Mutating a nanobody against a Flavivirga sigma-70 region 2 protein

The surface in question was a helical face of mixed basic and hydrophobic character, together with a short strand near the end of the target chain. It belongs to an RNA polymerase sigma-70 region 2 domain-containing protein from Flavivirga rizhaonensis, and the binder was a 125-residue nanobody. All structures and changes in binding described here were computed, not measured.

Target sequence, possibly one domain of the protein: MNNKIFSNKELMERVKRSDHKAYKLLYERLWESLYIKAFSMLGDKDLAKDVIQDIWISLWEGRSEIKNDNIEGYLMNAVRFKVYNEFRNLKYQNYLLS

Starting nanobody: QVQLVESGGGSVQAGGSLRLSCVASGDTSSIDAMGWFRQAPGKEREGVAALLVVDGEPYYADSVKGRFTVSLDNAKNTVYLQMNSLKPEDTALYYCAAINVLIRRRRAILRPDYWGQGTQVTVSA

Structure prediction before any mutation:
């Protein structure tokens, strides 16, 4: 018998029911990949940490209203939205900067 | 690793239309934008159009605004470039690109990380 391993979808369902242990486990699984993405976009460790902190706080506060089945993709898009909202006039200038 | 395959290039007379397609495969979840670049003989490669994956917001070079439309079909991982009112100066090798967005010095930089092999567009007078 294999032990059941909770999927991220299962953890998020528990998070929606205010399970702090599921929230902590989901954070432990996903925070590094989200941080790597934020840092790749921003090039600044402190800004990237701020983005990740805001995203996880927002996830907890809005947990009952999230309808997306793919929590990994949802959070990755949340990183993009946070970064893009700071710089809404994205124009593709300097796209081949070295 | 992302693979990009373009199609739809060809020859048309000035004033004509073409639609380019680009299918993305591999690890596409990390890509911020998809878009089109072109290189005419003797010129540097230039950006044509790009589209943010997250919300579909498009960006265009000034030379193609109003004539070209970029769009994305997320279900097929396919980006399109509808090119209307084509001019001889649009003649180029057109590349699909998977693009990461960088924010540096409070500016957004669209950096292509993956490229297709290109598809030729030729517009005769």
């Amino acid at each position: 018998m294999n032990n059941k391993i909770f999927s991220n979808k299962e953890l998020m369902e528990r998070v929606k029911r205010s399970d702090h242990k599921a929230y902590k486990l989901l954070y432990e699984r996903l925070w590094e990949s989200l941080y790597i993405k934020a840092f790749s976009m921003l090039g600044d460790k402190d800004l990237a940490k701020d983005v990740i902190q805001d995203i996880w706080i927002s996830l907890w506060e809005g947990r009952s209203e999230i309808k997306n089945d793919n929590i990994e993709g949802y959070l990755m898009n949340a990183v993009r939205f946070k970064v893009y909202n700071e710089f809404r006039n994205l124009k593709y200038q300097n796209y081949l900067l070295s | 690793q992302v693979q990009l395959v373009e199609s739809g290039g060809g020859s048309v007379q000035a004033g004509g239309s073409l639609r380019l397609s680009c299918v993305a495969s591999g690890d596409t979840s990390s890509i911020d934008a998809m878009g089109w670049f072109r290189q005419a003989p003797g010129k540097e490669r230039e950006g044509v159009a790009a589209l943010l994956v997250v919300d579909g917001e498009p960006y265009y070079a000034d030379s193609v605004k109003g004539r070209f439309t970029v769009s994305l079909d997320n279900a097929k991982n396919t980006v399109y470039l509808q090119m209307n009112s084509l001019k001889p100066e649009d003649t180029a090798l057109y590349y699909c690109a998977a693009i990461n967005v960088l924010i540096r010095r409070r500016r957004a930089i669209l950096r292509p990380d993956y490229w297709g092999q290109g598809t030729q567009v030729t517009v005769s007078a």

Numbering runs sequentially along each chain, without an antibody scheme. Mutations are always in the nanobody, and each design was made from, and compared with, the current lead. That was initially the starting sequence, which could not be placed reliably on the target.

1. Asp32→Glu/Ile109→Tyr lengthened an acid in CDR1 and put an aromatic ring in CDR3. Neither old residue had contacts that could be assigned. As a result of the pair, predicted affinity decreased. The model still found no dependable placement, so it offered no structural explanation.

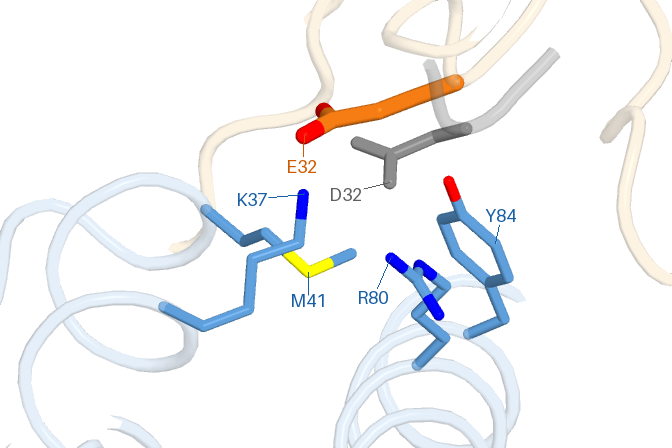
Asp32→Glu near target Lys37, Met41, Arg80 and Tyr84, with the old side chain gray, the new one orange and target residues blue. Here and below, any dashes link polar atoms that lie close in one sampled model; some don't hold up in repeat predictions, and the text doesn't count them.

2. Leu102→Pro changed a CDR3 residue whose partners were also unknown. Relative to the current lead, it seemed to disfavor complex formation in the prediction. The placement remained uncertain. Proline restricts the backbone and removes its NH, but no contacts showed whether that mattered here.

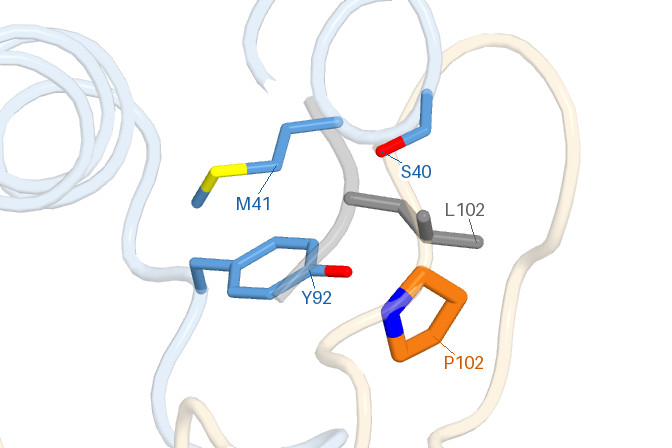
Leu102→Pro near target Ser40, Met41 and Tyr92.

3. Arg106→Gly/Ala108→Leu removed a long, charged side chain from CDR3 and enlarged a small one, again with no earlier contacts to consult. The pair likely made the nanobody a far tighter binder, as modelled, and this became the current lead. A well-defined complex appeared. Leu108 packed against target Phe87 and Tyr95 and formed backbone hydrogen bonds with target Asn94 and Leu96, while Gly106 only grazed target Phe87, Leu90, Tyr92 and Asn94. Leucine plausibly anchored the loop against the aromatics, and losing arginine may have relieved crowding, but the two effects were not separated.

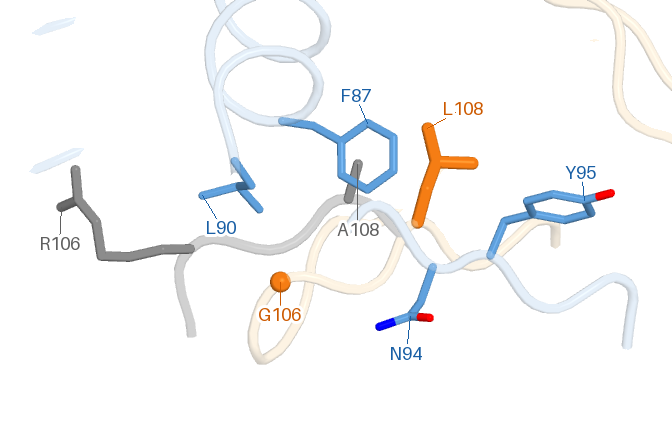
Arg106→Gly/Ala108→Leu with target Phe87, Leu90, Asn94 and Tyr95.

4. Asp32→Pro/Leu110→Gln altered both ends of the interface. Asp32 had formed salt bridges with target Lys37 and Arg80, while Leu110 had packed on target Leu97 and hydrogen-bonded through its backbone to target Leu96 and Ser98. Going by the prediction, the pair probably left the nanobody binding much less tightly. The complex lost its definition. Removing the charge or making the leucine polar could each have been responsible.

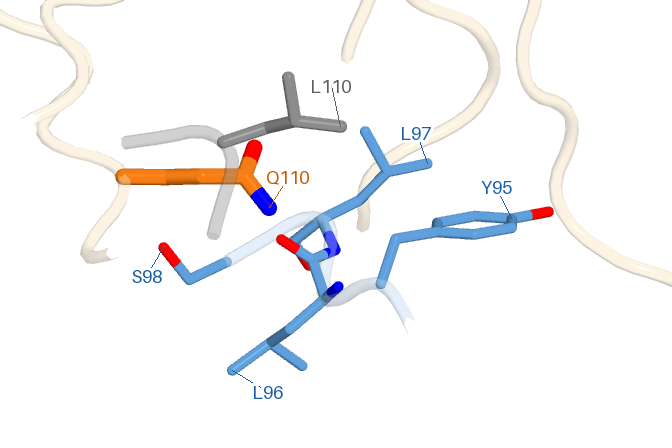
Leu110→Gln overlaid on the lead's pose, with target Tyr95, Leu96, Leu97 and Ser98.

5. Leu110→Tyr changed only the residue that lay along the target strand and against its Leu97. As a result, predicted affinity fell sharply, and no reliable complex remained. Tyrosine can make the same backbone hydrogen bonds, so the likelier problem was side-chain fit: a large, flat ring with a hydroxyl may not sit where leucine did.

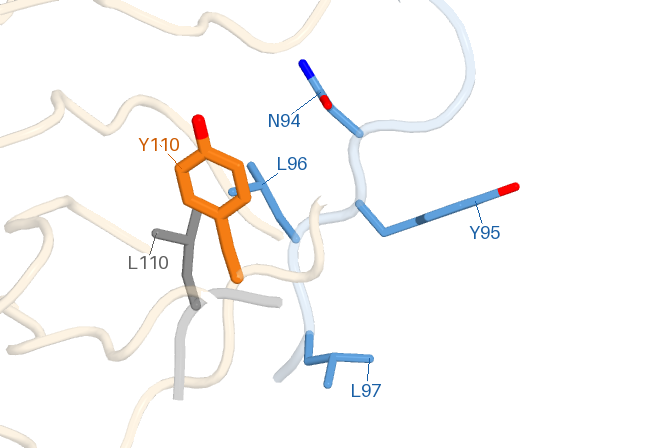
Leu110→Tyr with target Asn94, Tyr95, Leu96 and Leu97.

6. Arg104→Tyr/Leu108→Ala replaced an arginine that hydrogen-bonded to the backbone of target Met41 and trimmed the leucine lying against target Phe87 and Tyr95. Relative to the current lead, the pair seemed to strongly disfavor the modelled complex. The nanobody no longer had a clear placement. Alanine cannot fill leucine's space, which fitted an anchoring role for Leu108, although the arginine was lost too.

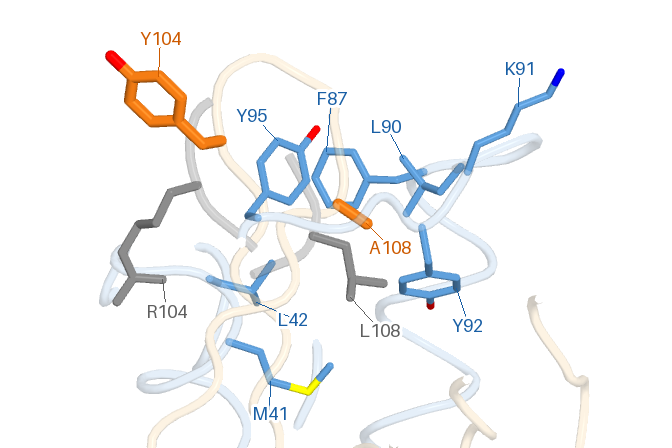
Arg104→Tyr/Leu108→Ala with target Met41, Leu42, Phe87, Leu90 and Tyr95.

7. Arg104→Met/Leu110→Ile swapped the hydrogen-bond donor at the target's Met41 backbone for an uncharged chain, and the partner of target Leu97 for its isomer. The pair likely made the nanobody a much looser binder in the model. No trustworthy pose emerged. Methionine's side chain cannot donate that hydrogen bond, and isoleucine branches closer to the backbone than leucine, so either could have spoiled the fit.

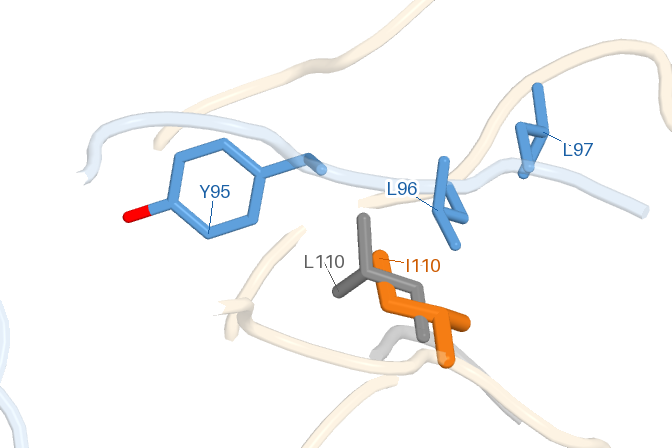
Leu110→Ile with target Tyr95, Leu96 and Leu97.

8. Asp32→Glu/Leu52→Val lengthened the acid bridging target Lys37 and Arg80 and shortened a CDR2 residue resting on target Tyr84. The pair probably left the nanobody binding far less tightly, according to the calculation. Yet Glu32 kept both salt bridges and added packing on target Arg80, and Val52 still touched target Tyr84. Nanobody Asp55, Tyr59 and Leu108 gained contacts with that tyrosine, while nanobody Ser29, Val54 and Val101 lost theirs with target Arg80, Asn77 and Tyr84, respectively. This suggested a subtly altered fit, but the contacts did not explain so large a drop.

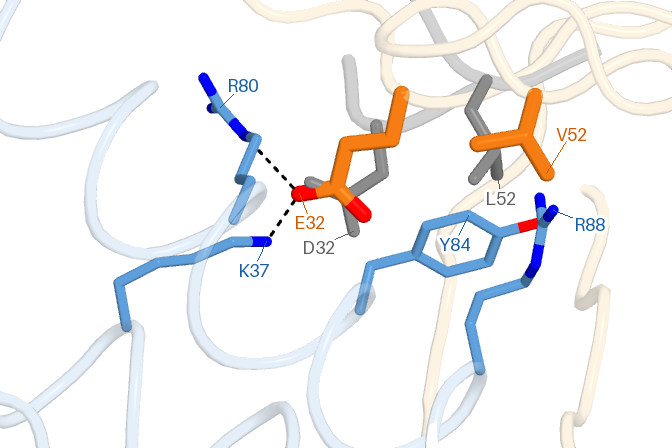
Asp32→Glu/Leu52→Val with target Lys37, Arg80, Tyr84 and Arg88.

9. Asp32→Ser put a small, neutral side chain in place of the acid paired with target Lys37 and Arg80. As a result, computed affinity dropped steeply. The model could no longer settle on a complex. Serine can hydrogen-bond but cannot balance two basic neighbors, and this single mutation suggested that the charge helped hold CDR1 in place.

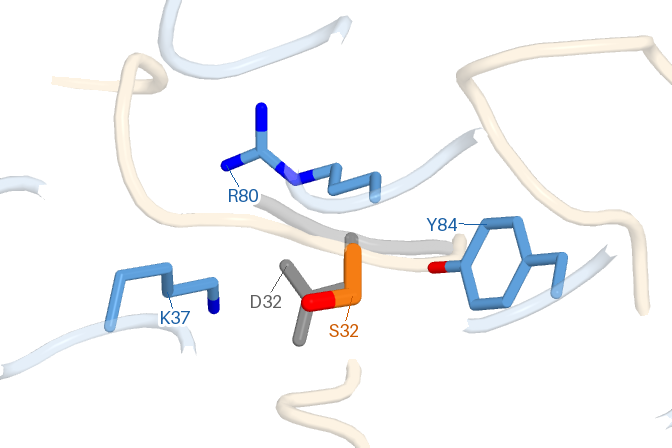
Asp32→Ser overlaid on the lead's pose, with target Lys37, Arg80 and Tyr84.

10. Arg104→Asn/Arg107→Gln shortened and neutralized two CDR3 arginines. The first had reached the backbone of target Met41, and the second had lain along target Asn94, Tyr95 and Leu96. Relative to the current lead, the pair was predicted to disfavor complex formation heavily. Asn104 made no persistent contact, and Gln107 retained only target Tyr95. Reach may have mattered at both positions, since arginine offers a long packing surface as well as a hydrogen-bonding tip.

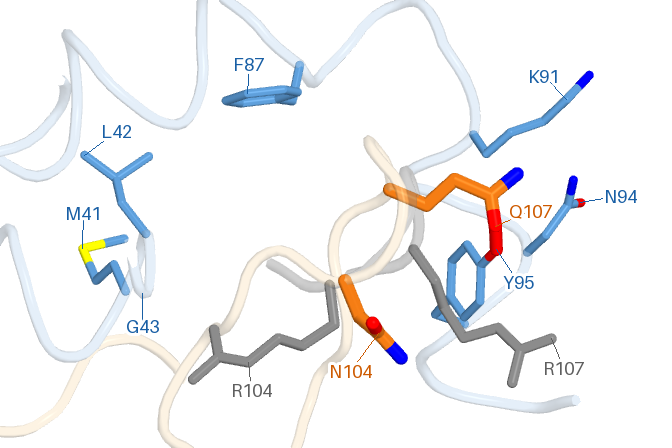
Arg104→Asn/Arg107→Gln with target Met41, Leu42, Gly43, Asn94 and Tyr95.

11. Arg104→Tyr/Leu108→Pro changed the residue bonded to target Met41 and the one that both packed on target Phe87 and Tyr95 and paired with the target strand. The combination likely made the nanobody a far looser binder in the prediction. Its position became uncertain. Proline has no backbone NH for strand pairing, a plausible cause, though Tyr104 may have shared the blame.

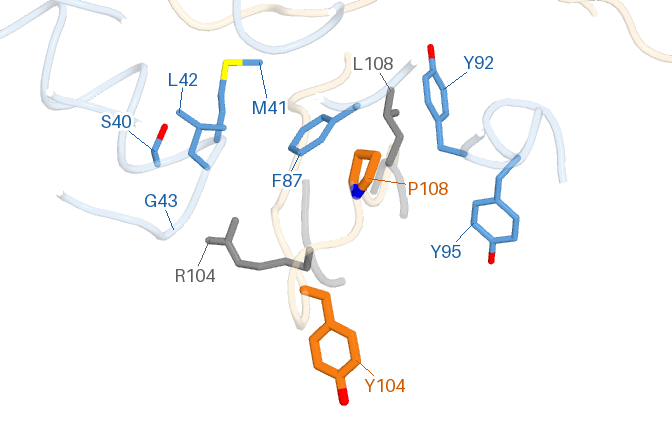
Arg104→Tyr/Leu108→Pro with target Ser40, Met41, Phe87, Tyr92 and Tyr95.

12. Ser30→Asp/Leu102→Phe altered two lightly engaged residues. Ser30 in CDR1 had skimmed target Lys37 and Arg80, and Leu102 had brushed target Ser40 and Met41. The pair probably left the nanobody binding more tightly, as computed, and it became the current lead. Asp30 formed a salt bridge with target Lys37, Phe102 packed on target Ser40, and nanobody Arg104 gained a hydrogen bond to that serine's backbone. An extra acid beside a basic patch and a broader ring against the helix both made chemical sense, but neither was tested alone.

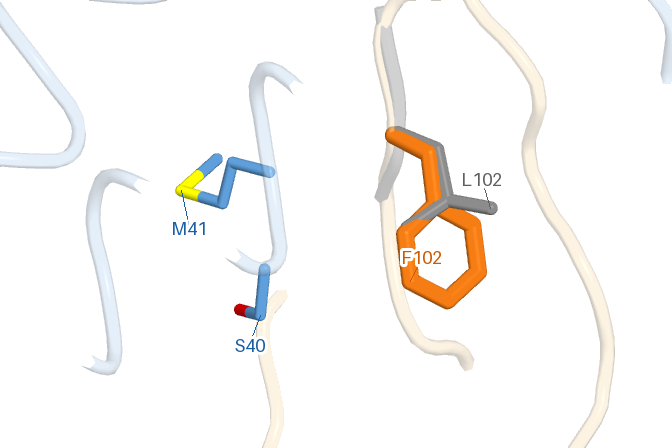
Leu102→Phe with target Ser40 and Met41.

13. Val54→Lys/Gly106→Leu enlarged two residues. Val54 in CDR2 had packed against target Asn77, Phe81 and Tyr84, while Gly106 had made only glancing contact around target Leu90. As a result of the pair, predicted affinity decreased greatly. No dependable pose survived. Lysine brought charge to a largely aromatic patch near the target's arginines, and leucine may have crowded the CDR3 loop, but their shares were unknown.

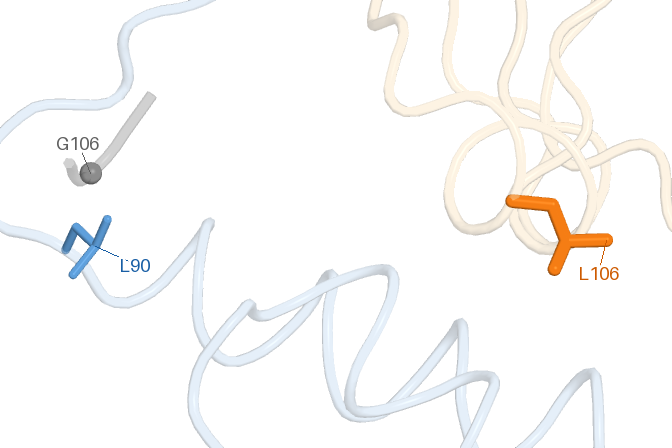
Gly106→Leu overlaid on the lead's pose, with target Leu90.

14. Gly106→Ala added one methyl group to the residue grazing target Phe87, Leu90, Tyr92 and Asn94. Relative to the current lead, it seemed to favor the predicted complex, and it was carried forward. Ala106 still touched target Phe87, Leu90 and Asn94 only lightly. Nanobody Phe102 now packed on target Met41, although the Asp30 salt bridge was no longer evident. With so little direct contact, alanine may have helped by making the loop less flexible while staying small.

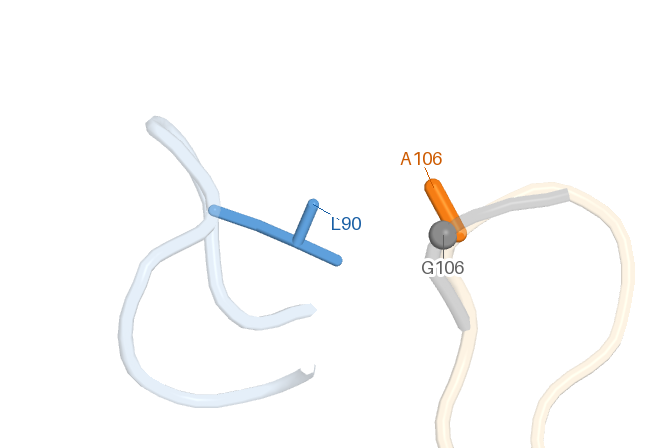
Gly106→Ala with target Leu90.

15. Glu57→Gln/Phe102→Arg neutralized a CDR2 acid at the fringe of target Arg88 and replaced the ring resting on target Met41. The pair likely made the nanobody a much looser binder in the model. Gln57 stayed marginal, and Arg102 only brushed target Ser40 and Met41. Nanobody Asp30 regained its salt bridge with target Lys37, which did not compensate. Lost hydrophobic packing was a plausible cause, as was weaker attraction to the basic target surface.

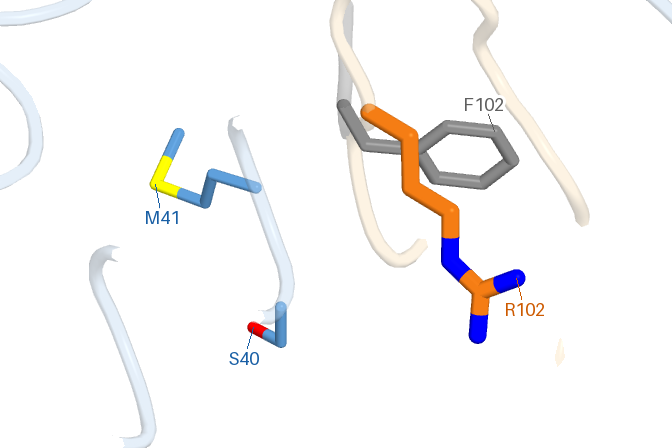
Phe102→Arg with target Ser40 and Met41.

16. Tyr59→Phe/Pro112→Leu removed the hydroxyl from a CDR2 ring packed on target Tyr95 and replaced a CDR3 proline resting on target Ser98. By the prediction, the pair probably left the nanobody binding far less tightly. The complex was no longer well defined. Proline may have shaped the base of the loop, or the hydroxyl may have mattered, and this design could not tell which.

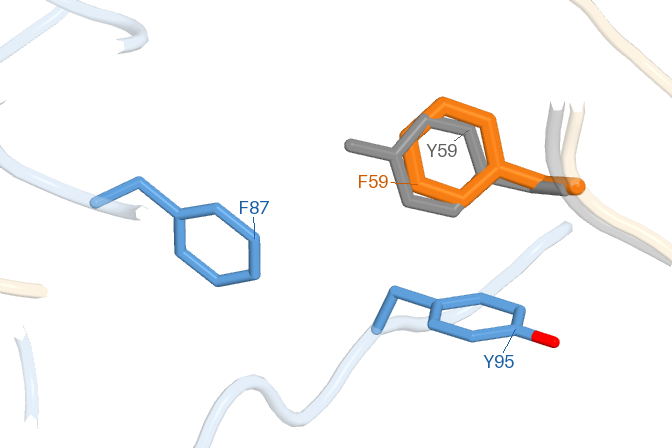
Tyr59→Phe overlaid on the lead's pose, with target Phe87 and Tyr95.

17. Tyr59→Val replaced the ring lying against target Tyr95 with a small branched side chain. As a result, predicted affinity fell substantially. The nanobody shifted, and Val59 met target Tyr92 instead. Nanobody Phe37, Tyr60 and Phe102 lost contacts with target Ser98, Tyr95 and Met41, respectively. New ones, from nanobody Asp30, Val54 and Phe102 to target Lys37, Arg80 and Ser40, did not make up for it. The tyrosine had probably helped align the nanobody with the target strand.

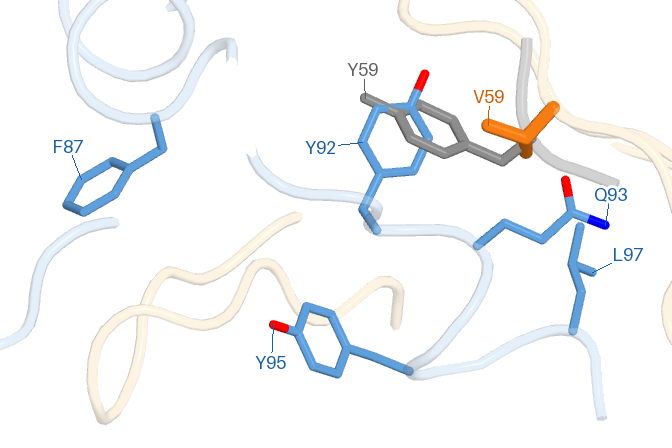
Tyr59→Val with target Phe87, Tyr92, Gln93, Tyr95 and Leu97.

The best overall was design 14, which differed from the start by Ser30→Asp/Leu102→Phe/Arg106→Ala/Ala108→Leu. It had a well-defined modelled interface and far better predicted binding than the starting nanobody.

Final sequence: QVQLVESGGGSVQAGGSLRLSCVASGDTSDIDAMGWFRQAPGKEREGVAALLVVDGEPYYADSVKGRFTVSLDNAKNTVYLQMNSLKPEDTALYYCAAINVFIRRARLILRPDYWGQGTQVTVSA

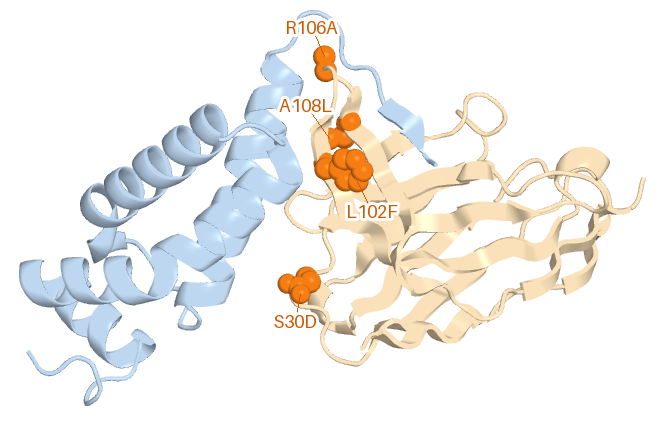
The final complex, with the target pale blue, the nanobody pale orange and side chains that differ from the start as orange spheres.

For this target, the predictions favored a CDR3 that paired its backbone with the target's Asn94 to Ser98 stretch. On the nanobody, that meant Leu108 against target Phe87 and Tyr95, Leu110 against target Leu97, and Tyr59 supporting target Tyr95. On the helical face, they favored nanobody Asp32 between target Lys37 and Arg80, and hydrophobic Leu52, Val54 and Val101 around target Tyr84. Nanobody Phe102 and Ile103 lay by target Met41, with Arg104 long enough to reach the backbone there. Alanine was preferred to glycine at nanobody position 106, while Asp30 was less certain because its salt bridge came and went.

The clearest things to avoid in the nanobody, each shown by a single mutation, were serine at 32, tyrosine at 110 and valine at 59. Replacing Arg104 or Leu108, or adding positive charge at 54 or 102, was also disfavored, though only ever alongside another mutation. Even conservative pairs of mutations were predicted to cost a great deal, so the models favored matching side-chain shape as well as chemistry.